# Side-chain substitutions in a minibinder against a PilT domain protein

The target, a PilT domain protein from Promicromonosporaceae: MRYLLDTSILVWTLGAPDRLPDEASEILADPEPMIWFSAVNIWEIGIKSSLGRPDFDLNPHLARTTSLQLGFVELHVDGLHAASASDLPHLHSDPFDRLLIAQAITTGATLVTSDRTIARYQGPIKLVS

The starting binder, 81 residues long: PTIKEKLRELGEKLLSKLEGKEAFLFDLAHRRVVYNVNSANKEDRQKMLEFMRGFLGFFPQKYQEAISEFLKEFEKIKKMN

The site combines hydrophobic target residues (Pro17, Leu20, Leu28, Leu70), polar ones (Thr66, Gln69) and a loop around Pro31. The binder meets it with helices 2 and 3. Every structure and outcome here is computed, and none is measured. Each variant is built on and compared with the current lead, initially the starting binder.

## Y35H+N38P

Problem: On binder helix 2, Tyr35 rests against target Pro31 and Glu32, while Asn38 has no steady contact. True or false: Y35H+N38P binds less well than the current lead.

Solution: False; predicted binding is about equal, and the lead stays. His35 keeps both contacts and hydrogen-bonds to Glu32, while Pro38 gains none. The new bond might offset proline's strain on the helix.

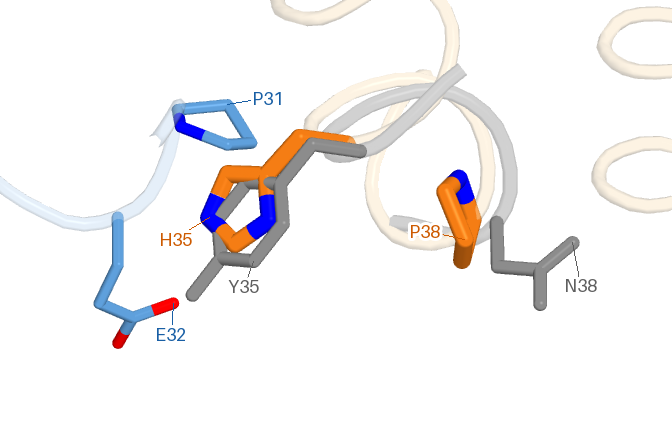
Y35H+N38P near target Pro31 and Glu32, with old side chains gray, new ones orange and target residues blue. Dashes in these pictures mark polar contacts in a single prediction; the text goes by what most predictions agree on, which may be fewer bonds.

## A29L+V34E

Problem: On helix 2, Ala29 touches target Leu70, and Val34 lacks a steady partner. Which binds more strongly, A29L+V34E or the current lead?

Solution: The lead, in the prediction. Leu29 still touches Leu70 and Glu34 adds nothing, so the contacts leave the decline unexplained.

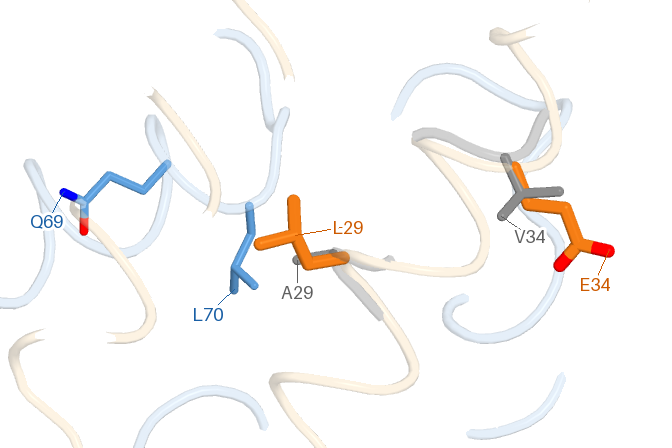
A29L+V34E with target Gln69 and Leu70.

## L25E+L28I

Problem: On helix 2, Leu25 touches target Leu70, and binder Leu28 touches target Leu28. Does L25E+L28I disrupt association?

Solution: Yes, predicted association suffers greatly. Glu25 stays against Leu70, Ile28 reaches target Leu28, Leu70 and Phe72, and binder Arg31 loses its hydrogen bond to target Ala29. A charge beside leucine may be costly, but neither substitution is isolated.

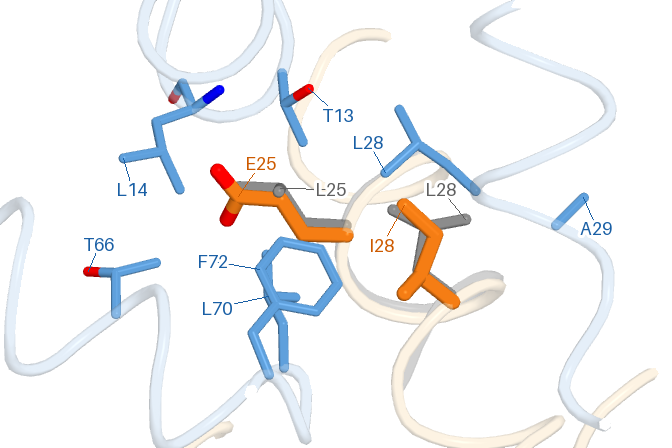
L25E+L28I with target Leu28, Leu70 and Phe72.

## R31M

Problem: Arg31, on helix 2, touches target Ala29 and Pro31 and hydrogen-bonds to the Ala29 backbone. What is the expected outcome of R31M?

Solution: Probably much weaker binding. The binder can no longer be placed reliably. Methionine is long but cannot donate a hydrogen bond, which suggests that this bond matters.

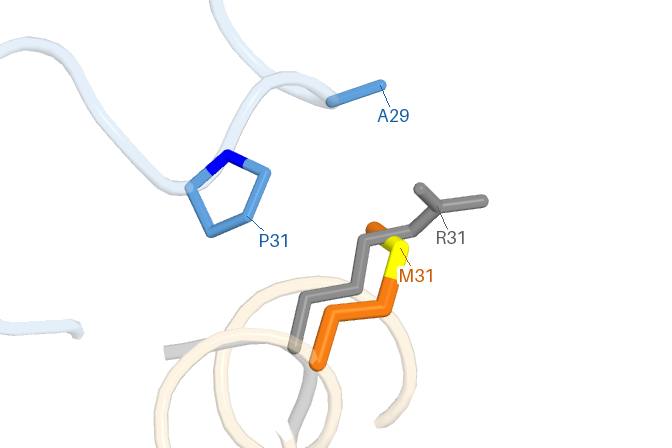
R31M beside target Ala29 and Pro31.

## R32M

Problem: Neighbouring binder Arg32 hydrogen-bonds to the backbone of target Leu28 and Asp30 and touches Pro31. True or false: R32M binds less well than the current lead.

Solution: True; modelled binding falls sharply, leaving the arrangement uncertain. Backbone carbonyls accept hydrogen bonds, and removing their donor probably releases an anchor.

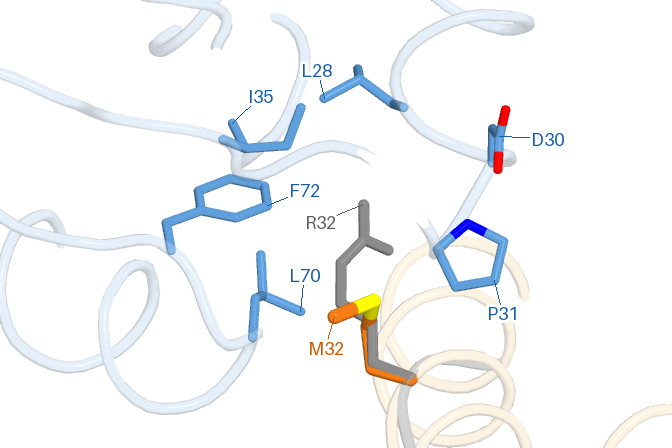
R32M, laid onto the earlier pose, near target Leu28, Asp30 and Pro31.

## R32W

Problem: Tryptophan now replaces that same backbone-binding arginine. Which binds more strongly, R32W or the current lead?

Solution: The lead is predicted to be far stronger, and the variant finds no dependable placement. Tryptophan's rigid ring and single donor presumably cannot reproduce arginine's two bonds.

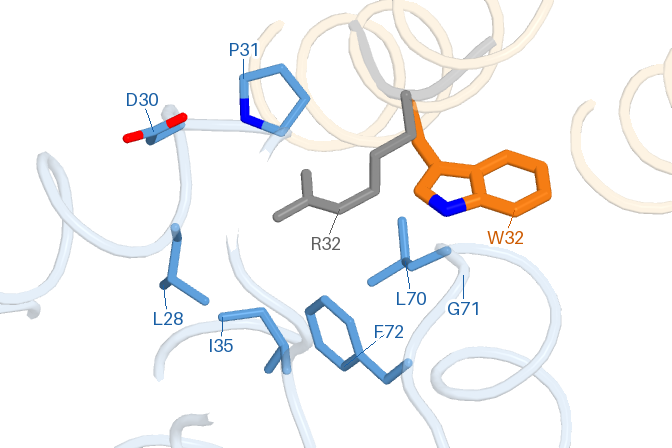
R32W, laid onto the earlier pose, near target Leu28, Asp30 and Phe72.

## L25Y

Problem: Binder Leu25 lies against target Leu70. Does L25Y disrupt association?

Solution: Yes, severely, by prediction. Tyr25 keeps Leu70, touches target Leu14 and bonds to its backbone, yet binder Arg31 loses its bond to target Ala29. The larger ring may shift the helix, gaining a local bond at a distant one's expense.

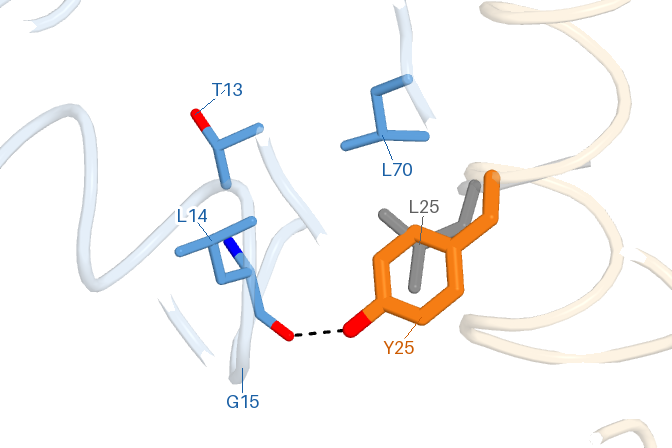
L25Y with target Leu14 and Leu70.

## L25Y+R31Y

Problem: Binder Leu25 meets target Leu70, while Arg31 holds target Ala29 and Pro31. What is the expected outcome of L25Y+R31Y?

Solution: Probably greatly diminished binding, with no trustworthy arrangement. Tyr25 is already unfavorable alone, and a second tyrosine evidently offers no rescue.

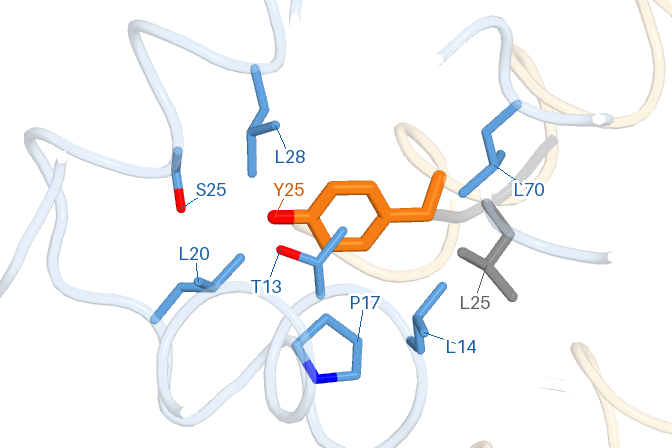
The L25Y substitution with target Thr13, Leu14 and Leu70.

## F58R

Problem: Phe58, on binder helix 3, has no consistent contact with the target. True or false: F58R binds less well than the current lead.

Solution: False; predicted binding improves, and F58R is carried forward. Arg58 lies against target Leu62 and hydrogen-bonds to Thr66 and Gln69. Its long stem and polar tip seem to suit this mixed patch.

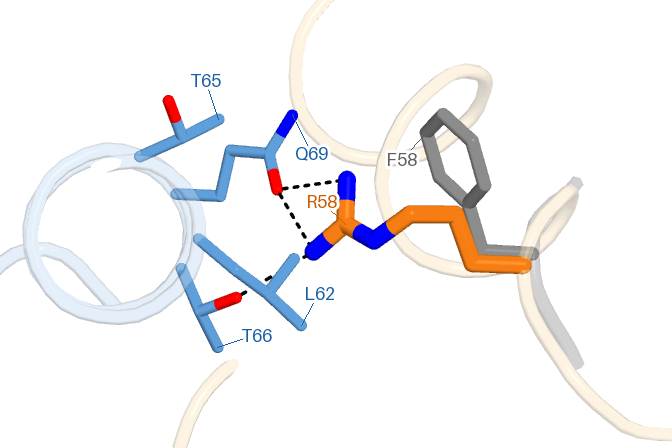
F58R with target Leu62, Thr66 and Gln69.

## K21L+R31P

Problem: On helix 2, Lys21 touches target Gly15 and Pro17, and Arg31 bonds to target Ala29. Which binds more strongly, K21L+R31P or the current lead?

Solution: The lead, by a wide computed margin. The variant's position is unresolved. Proline removes the donor and may distort the helix, though Leu21 could contribute too.

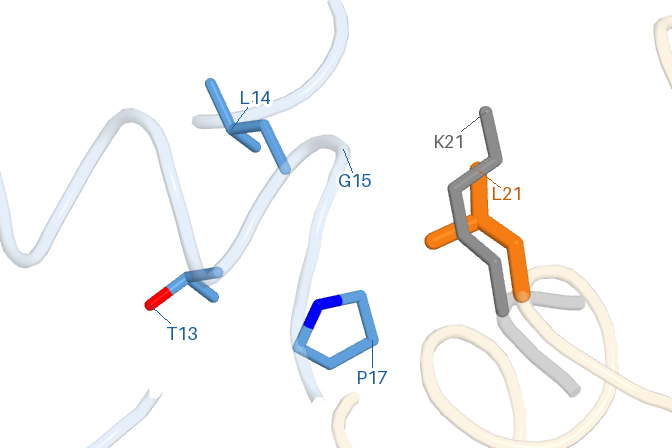
The K21L substitution near target Gly15 and Pro17.

## L28F+G54H

Problem: Binder Leu28 contacts target Leu28, while Gly54 on helix 3 just grazes target Gln69. Does L28F+G54H disrupt association?

Solution: Yes, modelled association is badly disrupted, and no reliable complex emerges. Both substitutions add bulk, so either might crowd the interface.

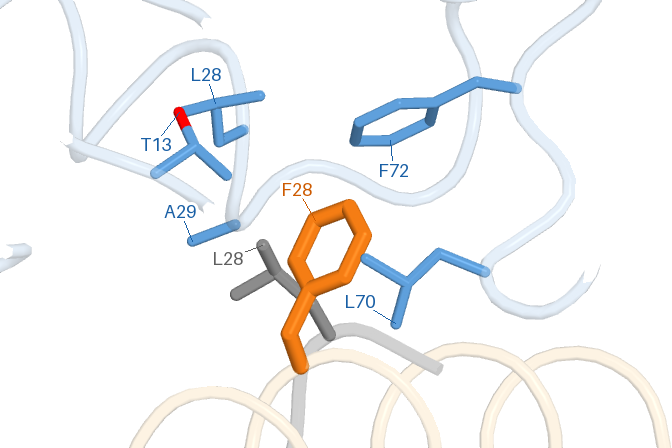
The L28F substitution with target Leu28, Leu70 and Phe72.

## Y35G+F51Y

Problem: Binder Tyr35 touches target Pro31 and Glu32, and Phe51 on helix 3 touches target Gln69. What is the expected outcome of Y35G+F51Y?

Solution: Probably much poorer binding. Gly35 loses both contacts, while Tyr51 keeps Gln69. Binder Leu28 gains target Phe72, but binder Arg31 and Phe55 lose target Pro31 and Thr66, respectively. Glycine may loosen the helix, although Tyr51's share is unknown.

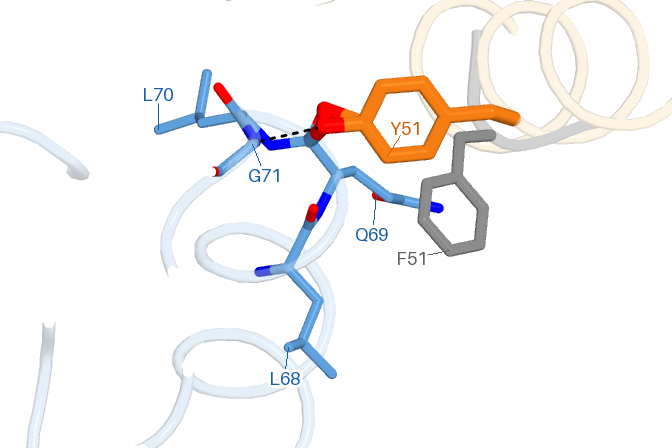
The F51Y substitution near target Gln69 and Leu70.

## F24E

Problem: Phe24, on helix 2, nestles against target Thr13, Pro17 and Leu20. True or false: F24E binds less well than the current lead.

Solution: True; it is predicted to bind far less well, with no settled placement. A charged carboxylate is probably a poor substitute for a ring on this largely nonpolar patch.

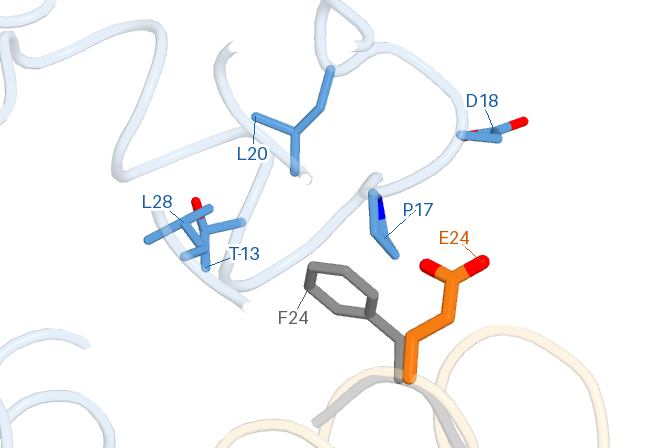
F24E, laid onto the earlier pose, near target Thr13, Pro17 and Leu20.

## R31W+Y35H

Problem: Binder Arg31 bonds to target Ala29, and Tyr35 covers target Pro31 and Glu32. Which binds more strongly, R31W+Y35H or the current lead?

Solution: The lead is expected to be much stronger, and the variant's contacts are uncertain. Since His35 is tolerated alongside Pro38, losing Arg31 is the likelier cause.

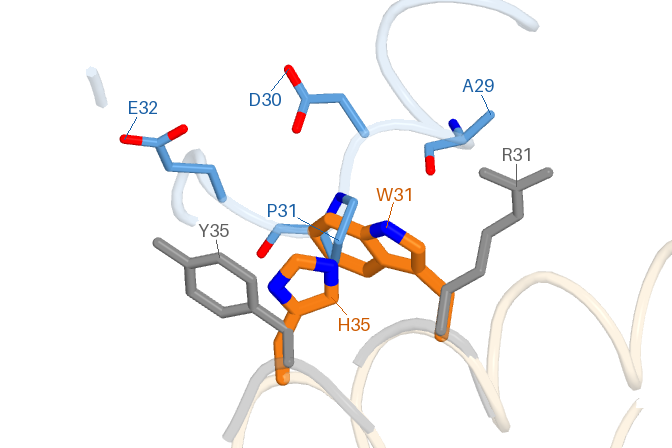
R31W+Y35H, laid onto the earlier pose, near target Ala29, Pro31 and Glu32.

## Y35S+F51A

Problem: Binder Tyr35 sits against target Pro31 and Glu32, and Phe51 against target Gln69. Does Y35S+F51A disrupt association?

Solution: No, predicted association improves, and this becomes the current lead. Ser35 touches Pro31 and hydrogen-bonds to Glu32, Ala51 retains Gln69, and binder Leu28 gains target Phe72. That gain also accompanies Y35G+F51Y, so it is not sufficient. Perhaps the pair helps by trimming bulk while keeping hold of the loop.

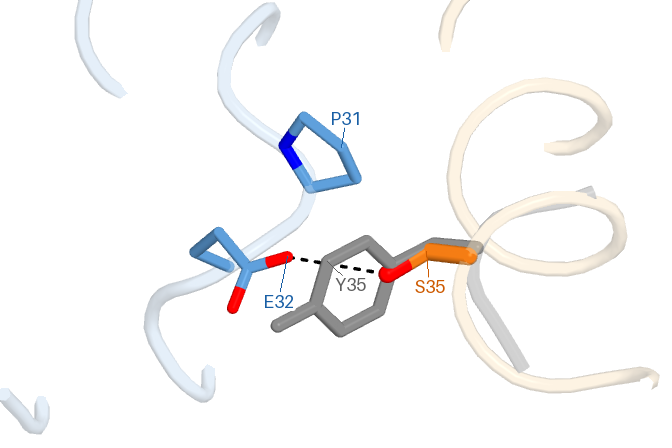
The Y35S substitution beside target Pro31 and Glu32.

## K21L+L25A

Problem: Binder Lys21 touches target Gly15 and Pro17, and Leu25 touches target Leu70. What is the expected outcome of K21L+L25A?

Solution: Probably a large loss of binding, with no convincing placement. Alanine may be too short to cover Leu70, but Leu21 appears in two poor variants and could also be responsible.

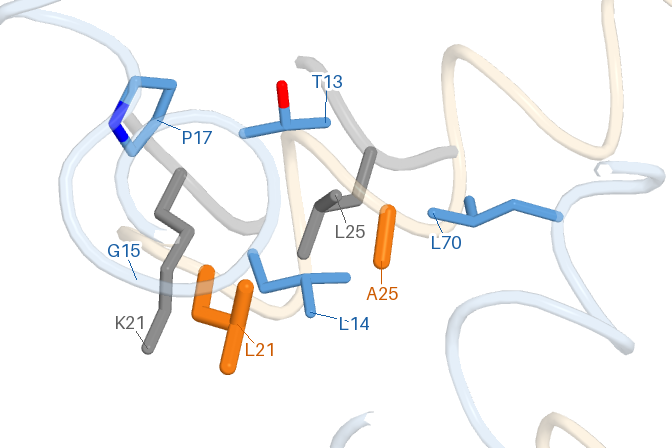
K21L+L25A with target Gly15, Pro17 and Leu70.

## L28I+F55L

Problem: Binder Leu28 now touches target Leu28, Leu70 and Phe72, while Phe55 on helix 3 touches target Thr66, Gln69 and Leu70. True or false: L28I+F55L binds less well than the current lead.

Solution: False; computed binding improves, and both substitutions are kept. Ile28 retains all three partners and Leu55 only Leu70, so better fit may outweigh fewer contacts. Neither earns the credit alone, though Glu25 now looks the likelier liability in L25E+L28I.

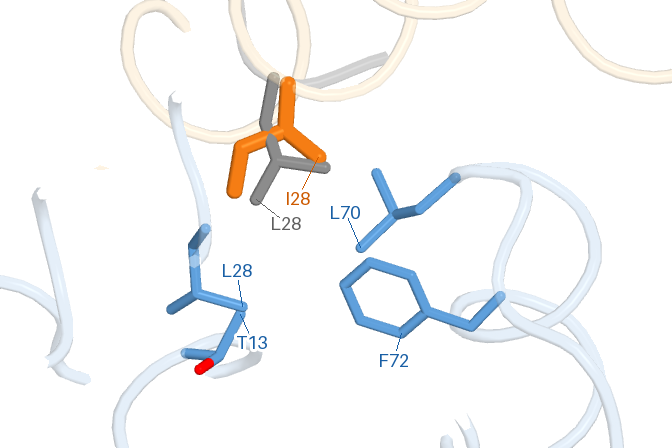
The L28I substitution with target Leu28, Leu70 and Phe72.

## R32M with Ile28 and Leu55

Problem: Binder Arg32 bonds to the backbone of target Leu28 and Asp30 and touches Pro31 and Gly71. Which binds more strongly, R32M or the current lead?

Solution: The lead is predicted to be stronger and stays. Met32 keeps only Pro31, and binder Ile28 loses target Leu28. The penalty is smaller than before, perhaps because the surrounding interface now compensates in part.

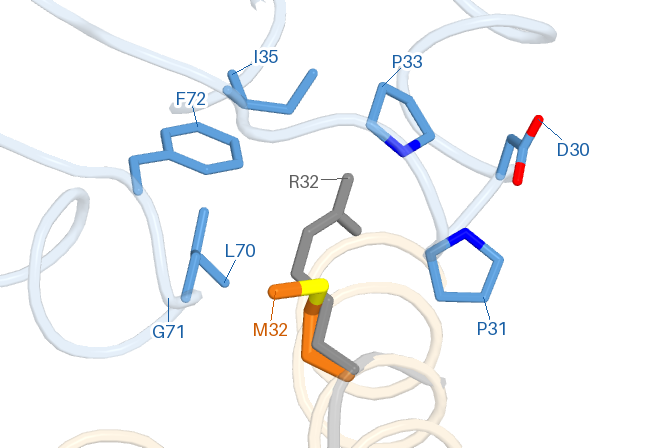
R32M near target Asp30, Pro31 and Gly71.

## What this target wants

The best design combines L28I+Y35S+F51A+F55L+F58R. Its modelled interface is confident, and it is predicted to bind far better than the start.

Its sequence: PTIKEKLRELGEKLLSKLEGKEAFLFDIAHRRVVSNVNSANKEDRQKMLEAMRGLLGRFPQKYQEAISEFLKEFEKIKKMN

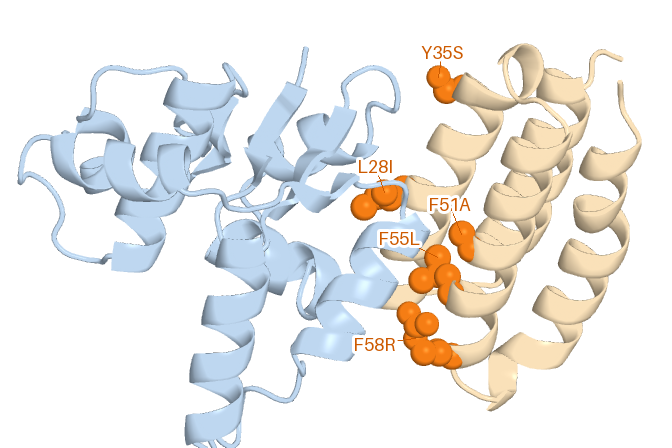
The final complex, with the target pale blue, the binder pale orange and side chains that differ from the start as orange spheres.

The predictions favor arginines at binder positions 31 and 32, donating hydrogen bonds to the target backbone from Leu28 to Asp30, and another at 58, reaching target Thr66 and Gln69. They favor nonpolar packing from binder Phe24, Leu25, Ile28, Ala29 and Leu55, mostly around target Leu70, with binder Lys21 retained beside target Pro17.

Small side chains at binder positions 35 and 51 are favored as a serine and alanine pair, although Ser35's bond to target Glu32 is absent from the final complex. The predictions argue against replacing Arg31 or Arg32, placing glutamate on the nonpolar face, or enlarging position 25 to tyrosine. Less certainly, since the evidence comes from paired substitutions, they disfavor glycine at 35, alanine at 25 and extra bulk at 28, 29 or 54.